Q: The target is a HIT domain-containing protein from a Candidatus Bathyarchaeota archaeon, with this sequence: MKALNCPLCELDLAEEKIYFEDNSFIVLRTRSLKGHKERIMIVWKQHDHTISYKAQERALDILSRIGRKVFGYTPKFVIMDSTFATINDHWHLVVSDLDPKSEDFDQILATRWIRVVDNTLAVESEARNVQVG

The starting design is a 93-residue minibinder: SIRRLIREAERLAREFMRVAKRYLERTHNTRDLRRIRRLVRRFQRVLRDLRRLVARVARRGGGDPEVQEEAEAALRYLARKAAFFRAWLRRRQ

Predicted starting complex, target first:
């Protein structure tokens, strides 16, 4: 379902760089990126505040794969929780580079992330298979 | 119920993020850090109870497979949150 005043319901796909699209999700470059070389997001195609955990898990897998390509210039990138995002009534996740030299590096790691992805060949597999006590 | 435990875990995770943000940006005090430790312990307890309940329901069978799959996905997601919370605290000891 769509909402009239939601910018994520009314994405202008002709103006955006699209990295992936299926029946449920669109992955695109975000426009208002300050202090970061690349920033992308995954957007659920309907106007829902929350989505199922199966759908969230799929979104994380999609972002991890696409992010490894987009953020190949950095050893790590972060998939961030949208809980404190400006738009909080339309489910989406944001991905940003994680630059150890940036002033906000420690704050990003401490406050807003749900997955850090390492760009070594083994890390996506390890992140999926991490044994948690 | 499974849904109630998931909602409680979600509530605790949101509270963790709120207090951790306040700690890092403003207070840096031991009261907030102590509250964070309590939240993590409660979160781990809820996750343990949820894991046990999901396993028990799976053993009985006869339930809706979509509901079971959603519960198991929730467990995987929440387990990653627990690992993040523990790592966050270890960096601040």
């Amino acid at each position: 379902m769509k909402a009239l005043n939601c910018p994520l319901c009314e994405l202008d796909l002709a103006e955006e760089k699209i990295y992936f699209e299926d029946n449920s999700f669109i992955v695109l470059r975000t426009r208002s990126l300050k202090g970061h070389k690349e920033r992308i997001m995954i957007v659920w195609k309907q106007h829902d505040h929350t989505i199922s955990y199966k759908a969230q898990e799929r979104a994380l897998d999609i972002l991890s794969r696409i992010g490894r390509k987009v953020f190949g210039y950095t050893p790590k990138f972060v998939i961030m929780d949208s809980t404190f995002a400006t738009i909080n009534d339309h489910w989406h996740l944001v991905v940003s580079d994680l630059d150890p030299k940036s002033e906000d590096f420690d704050q990003i790691l401490a406050t807003r992330w749900i997955r850090v992805v390492d760009n070594t060949l083994a890390v996506e597999s390890e992140a999926r298979n991490v044994q948690v006590g | 119920s499974i849904r109630r435990l998931i909602r409680e875990a979600e509530r605790l995770a949101r509270e963790f993020m709120r207090v951790a943000k306040r700690y890092l940006e403003r207070t840096h005090n031991t009261r907030d850090l102590r509250r964070i430790r309590r939240l993590v312990r409660r979160f781990q307890r809820v996750l343990r109870d949820l894991r046990r309940l999901v396993a028990r329901v799976a053993r009985r069978g006869g339930g809706d497979p979509e509901v079971q799959e959603e519960a198991e996905a929730a467990l995987r997601y929440l387990a990653r949150k627990a690992a993040f919370f523990r790592a966050w605290l270890r960096r601040r000891q």

How does it sit on the target?

A: Its first and third helices form the interface. Binder Ile6, Glu10, Glu70, Ala73, Ala74 and Tyr77 surround target Tyr53, while binder Glu69, Arg76 and Lys81 form salt bridges with target Lys54, Glu57 and Asp81, respectively. Further contacts reach target Phe84, Ala110, Thr111 and Trp113. However believable, all the structures and outcomes here are computed rather than measured.

Q: With that design as the reference, what does E70I+R76H in the binder do?

A: Predicted binding is reduced. Binder Glu70 hydrogen-bonds to the backbone of target Tyr53 and Lys54, which an isoleucine side chain cannot do, and histidine is a poor charge partner for target Glu57. No reliable pose emerges, and either substitution could be responsible.

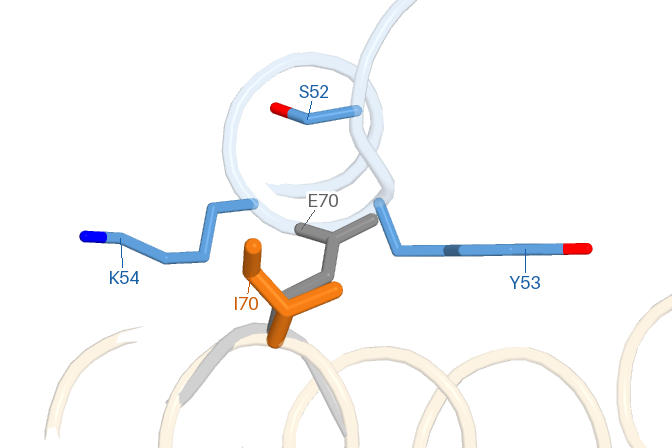
E70I overlaid on the earlier pose near target Ser52, Tyr53 and Lys54, with the old side chain gray, the new one orange and target residues blue. Throughout, dashed lines are the polar contacts of just the one model drawn; the description keeps to bonds found in a majority of the models.

Q: What about E70D alone?

A: The design is inferior by the score. Aspartate keeps the charge but is one carbon shorter. It may reach the target backbone less easily in this design, though the pose is too uncertain to tell.

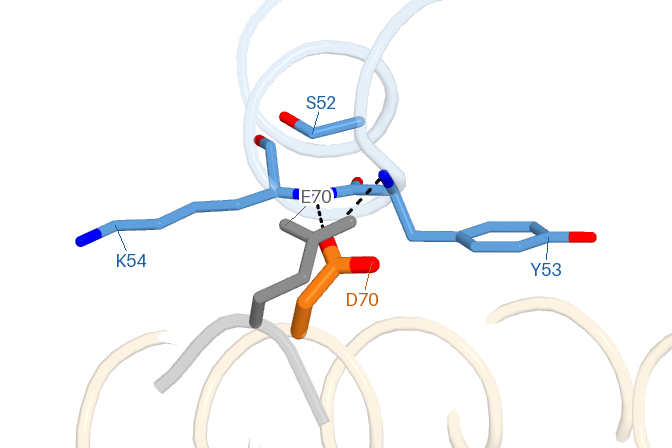
E70D beside target Ser52, Tyr53 and Lys54.

Q: And E70Y+A83Y?

A: This reduces predicted binding. A bulky ring replaces the acid nestled against target Ser52 and Tyr53, and another replaces binder Ala83, which has no consistent target contact. Neither ring can be placed with confidence.

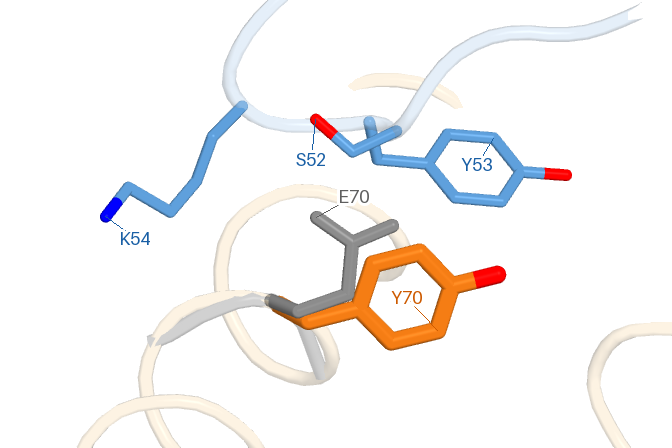
E70Y overlaid on the earlier pose, with target Ser52, Tyr53 and Lys54.

Q: How does A74M+R76N fare?

A: By the score it is inferior, so the starting design remains the reference. Methionine may crowd target Tyr53 where binder Ala74 fits, and asparagine lacks the charge to pair with target Glu57. Both are inferences, as no dependable pose results.

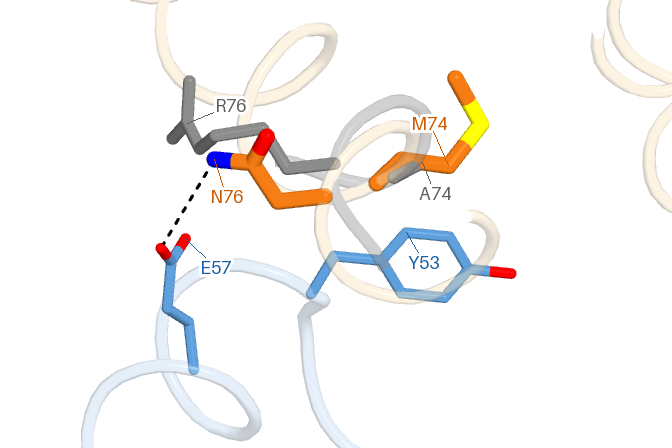
A74M+R76N with target Tyr53 and Glu57.

Q: What happens with K21Q+Y77H?

A: Predicted binding is improved, and this becomes the reference. Binder Gln21, in the first helix, rests against target Thr111, whereas lysine has no regular partner. The smaller ring of binder His77 keeps target Tyr53 but gives up Leu60, and binder Glu10 stops packing against that tyrosine. The new contact may outweigh these losses, but neither substitution is isolated.

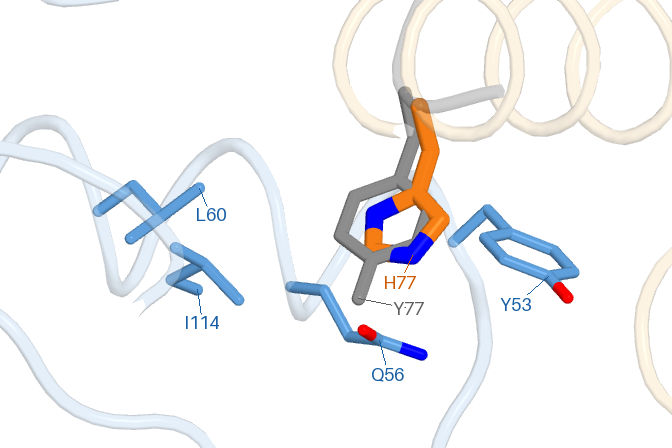
Y77H among target Tyr53, Gln56, Leu60 and Ile114.

Q: What does E10K+W88Y do?

A: It greatly reduces predicted binding. In the reference, binder Glu10 hydrogen-bonds to target Tyr53 and binder Trp88 lies against target Ala110. Reversing one charge and shrinking the ring may disturb both ends of the interface, but the resulting pose is unreliable.

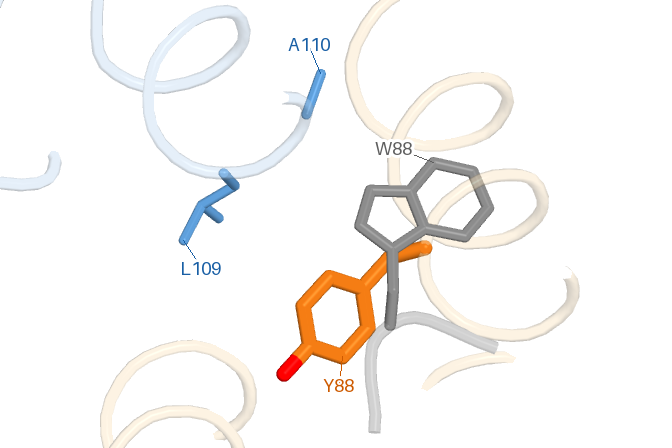
W88Y near target Leu109 and Ala110.

Q: And F84M?

A: The design is superior by the score and becomes the reference. Both side chains pack against target Trp113, so the contacts alone do not explain the gain. Flexible methionine may fit the indole more comfortably than a rigid ring does.

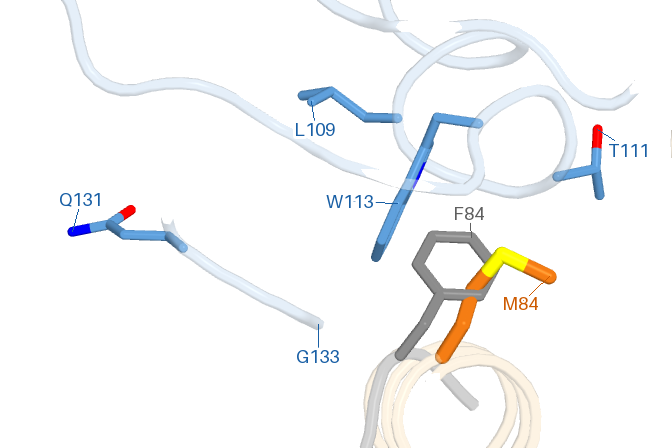
F84M with target Leu109, Thr111 and Trp113.

Q: How about A20T+E70D?

A: Predicted binding is reduced. Binder Thr20 only grazes target Thr111, adding little over alanine, while binder Asp70 keeps glutamate's packing and backbone hydrogen bonds. The contacts offer no clear cause.

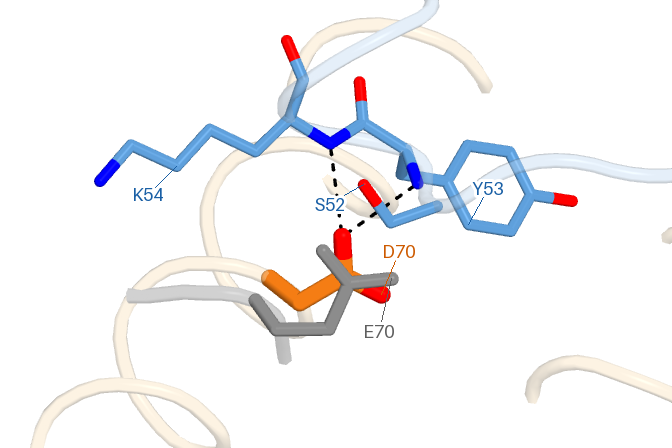
E70D next to target Ser52, Tyr53 and Lys54.

Q: What comes of L78F+M84Q?

A: Predicted binding is improved, and both substitutions carry forward. In a shifted pose, binder Phe78 reaches target Tyr53, which leucine does not steadily touch. Binder Gln84 stays against target Trp113 and adds a hydrogen bond to the backbone of target Ile114, while binder Arg76 gains packing against target Glu57. Both the ring and the amide plausibly help.

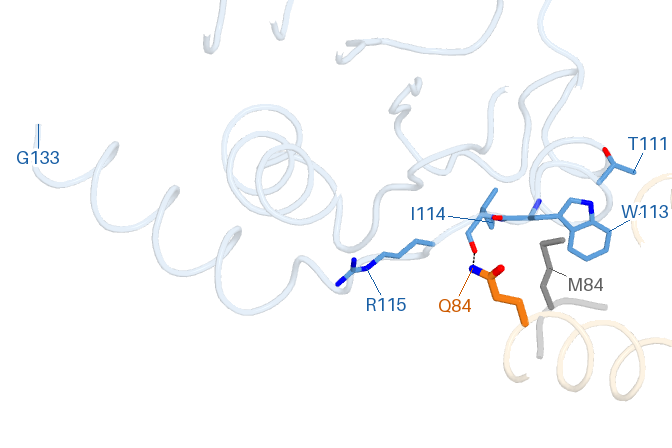
M84Q with target Thr111, Trp113, Ile114 and Arg115.

Q: And Q21I+A73L+F85L?

A: That design is far inferior by the score. Binder Ile21 adds target Phe84 to its contacts and binder Leu73 keeps alanine's partners, but shrinking binder Phe85 loses target Trp113. The binder shifts, gaining first-helix contacts with target Gln107 and Thr111, while its Phe78 leaves target Tyr53 and its Arg76 stops packing against target Glu57. The third-helix losses may outweigh the gains.

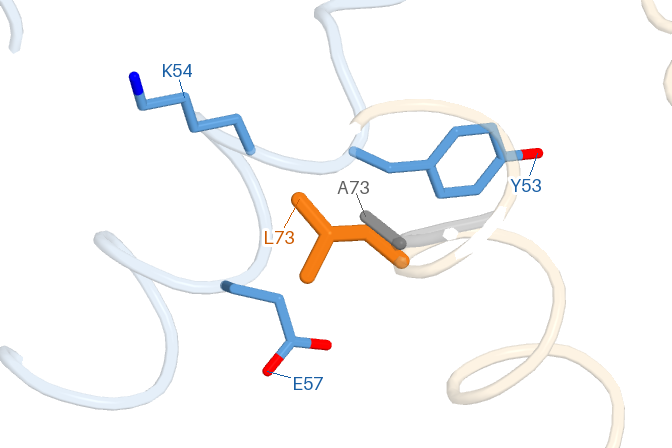
A73L near target Tyr53, Lys54 and Glu57, with the old binder overlaid on the new pose.

Q: What does E69K do?

A: Predicted binding is sharply reduced. Binder Glu69 packs against target Lys54 and forms a salt bridge with it. Lysine presumably turns that attraction into repulsion, and no trustworthy pose remains.

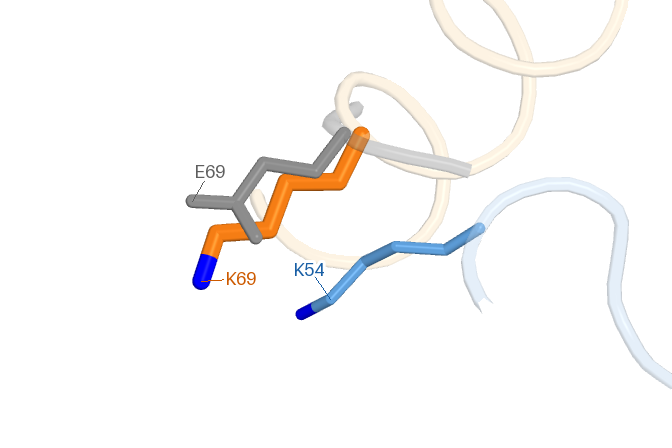
E69K overlaid on the earlier pose beside target Lys54.

Q: What about F16K?

A: By the score, it is far inferior. Binder Phe16, in the first helix, lies against target Trp113 in the reference. A charged side chain probably suits that hydrophobic contact poorly and may unsettle the binder's own packing, though its placement is uncertain.

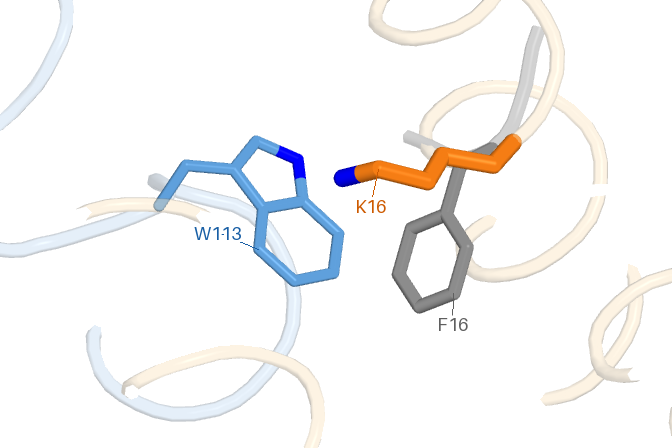
F16K overlaid on the earlier pose beside target Trp113.

Q: How does E10V+L24A fare?

A: It reduces predicted binding. Binder Val10 merely brushes target Tyr53, without glutamate's hydrogen bond, and binder Ala24 loses leucine's contact with target Ala110. The pose also moves, and either shortened side chain could contribute.

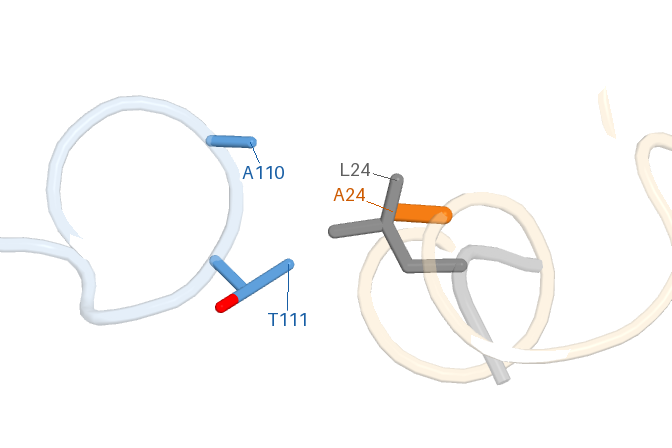
L24A near target Ala110 and Thr111.

Q: And L24V+E70D+K81R?

A: This is superior by the score and becomes the reference. Binder Val24 and Asp70 retain their predecessors' contacts. Binder Arg81 keeps the salt bridge to target Asp81, and also hydrogen-bonds to the backbone of target Trp113 and packs against Ile114 beside it. As the pose shifts, binder Met17 gains target Asp81 and Thr111, and binder Glu25 pairs with target Arg112, although binder Arg76 loses some packing.

Arginine's longer reach and extra hydrogen-bond donors are a plausible explanation, but nothing isolates them. E70D also appears in two inferior designs, so it may simply be tolerated here.

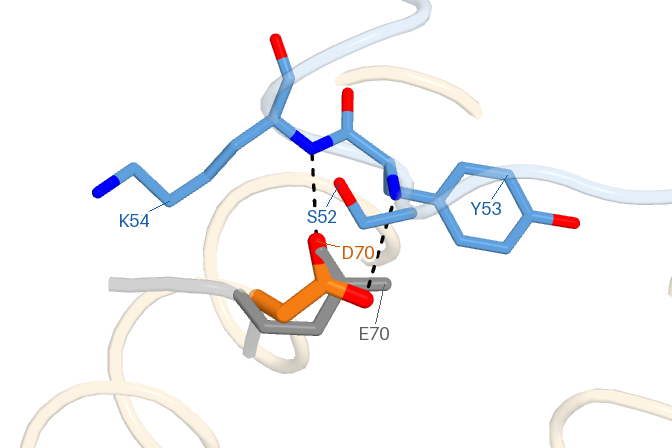
E70D alongside target Ser52, Tyr53 and Lys54.

Q: What happens with R76K?

A: Predicted binding is greatly reduced despite the conserved charge. Lysine touches target Glu57 without forming the salt bridge, which passes to binder Arg80, and binder Glu25 loses its bridge to target Arg112. Arginine's geometry seems to matter as well as its charge.

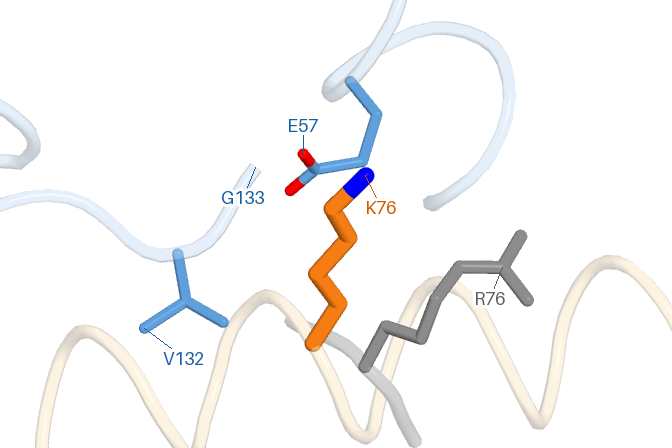
R76K with target Glu57, Val132 and Gly133.

Q: What about F78L+R80Q?

A: The design is far inferior by the score. Binder Gln80 hydrogen-bonds to target Arg115, replacing a close approach of like charges, which looks favorable. However, binder Leu78 loses target Tyr53, binder Met17 loses target Thr83 and Thr111, and the bridge to target Arg112 breaks. Those losses probably dominate.

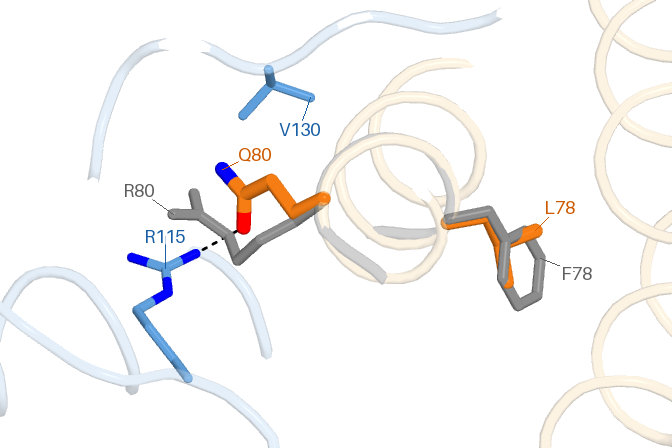
F78L+R80Q with target Arg115 and Val130, the old binder overlaid on the new pose.

Q: And Q21R+D70N?

A: Predicted binding is much reduced. Binder Arg21 keeps glutamine's contacts with target Phe84 and Thr111. Binder Asn70 retains the backbone hydrogen bonds but loses the charge and the packing against target Ser52 and Tyr53. Although binder Trp88 gains target Trp113, binder Met17 loses contacts and the bridge to target Arg112 disappears. A neutral amide may hold the backbone less well than an acid, but either substitution could be responsible.

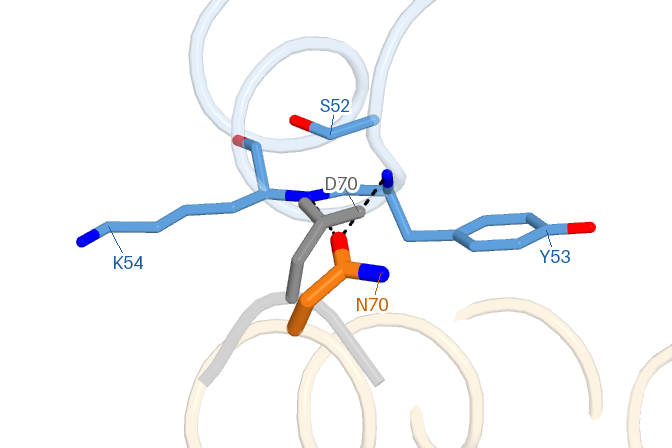
D70N beside target Ser52, Tyr53 and Lys54.

Q: Which design is best overall?

A: The one carrying K21Q+L24V+E70D+Y77H+L78F+K81R+F84Q. It is far superior to the start by the score, with a confidently predicted interface. Its sequence is: SIRRLIREAERLAREFMRVAQRYVERTHNTRDLRRIRRLVRRFQRVLRDLRRLVARVARRGGGDPEVQEDAEAALRHFARRAAQFRAWLRRRQ

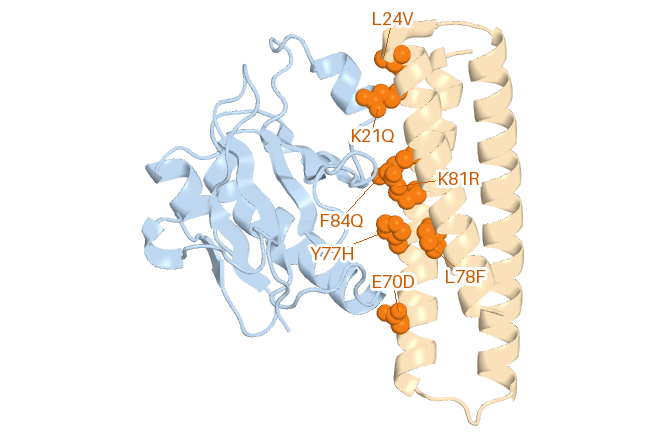
The whole final complex, with the target pale blue, the binder pale orange and side chains that differ from the start as orange spheres.

Q: What does this target want from a binder?

A: The predictions favor enclosing target Tyr53 with binder rings at 77 and 78, small residues at 73 and 74, and a hydrogen-bonding glutamate at 10. An acid at binder position 70 suits the adjoining target backbone, with its preferred length apparently depending on context. Binder Glu69, Arg76 and Arg81 complement the charges of target Lys54, Glu57 and Asp81.

Around target Trp113 and Ile114, they favor aromatic packing from binder Phe16 and backbone hydrogen bonds from binder Arg81 and Gln84. Along the first helix, binder Met17, Gln21 and Val24 provide uncharged packing against target Phe84, Thr111 and Ala110, and binder Glu25 pairs with target Arg112.

They most clearly disfavor lysine at binder positions 16, 69 and 76, each tested alone. Combined substitutions also argue, less directly, against removing the acid at 70, enlarging 73 or 74, or shrinking the rings at 78, 85 and 88.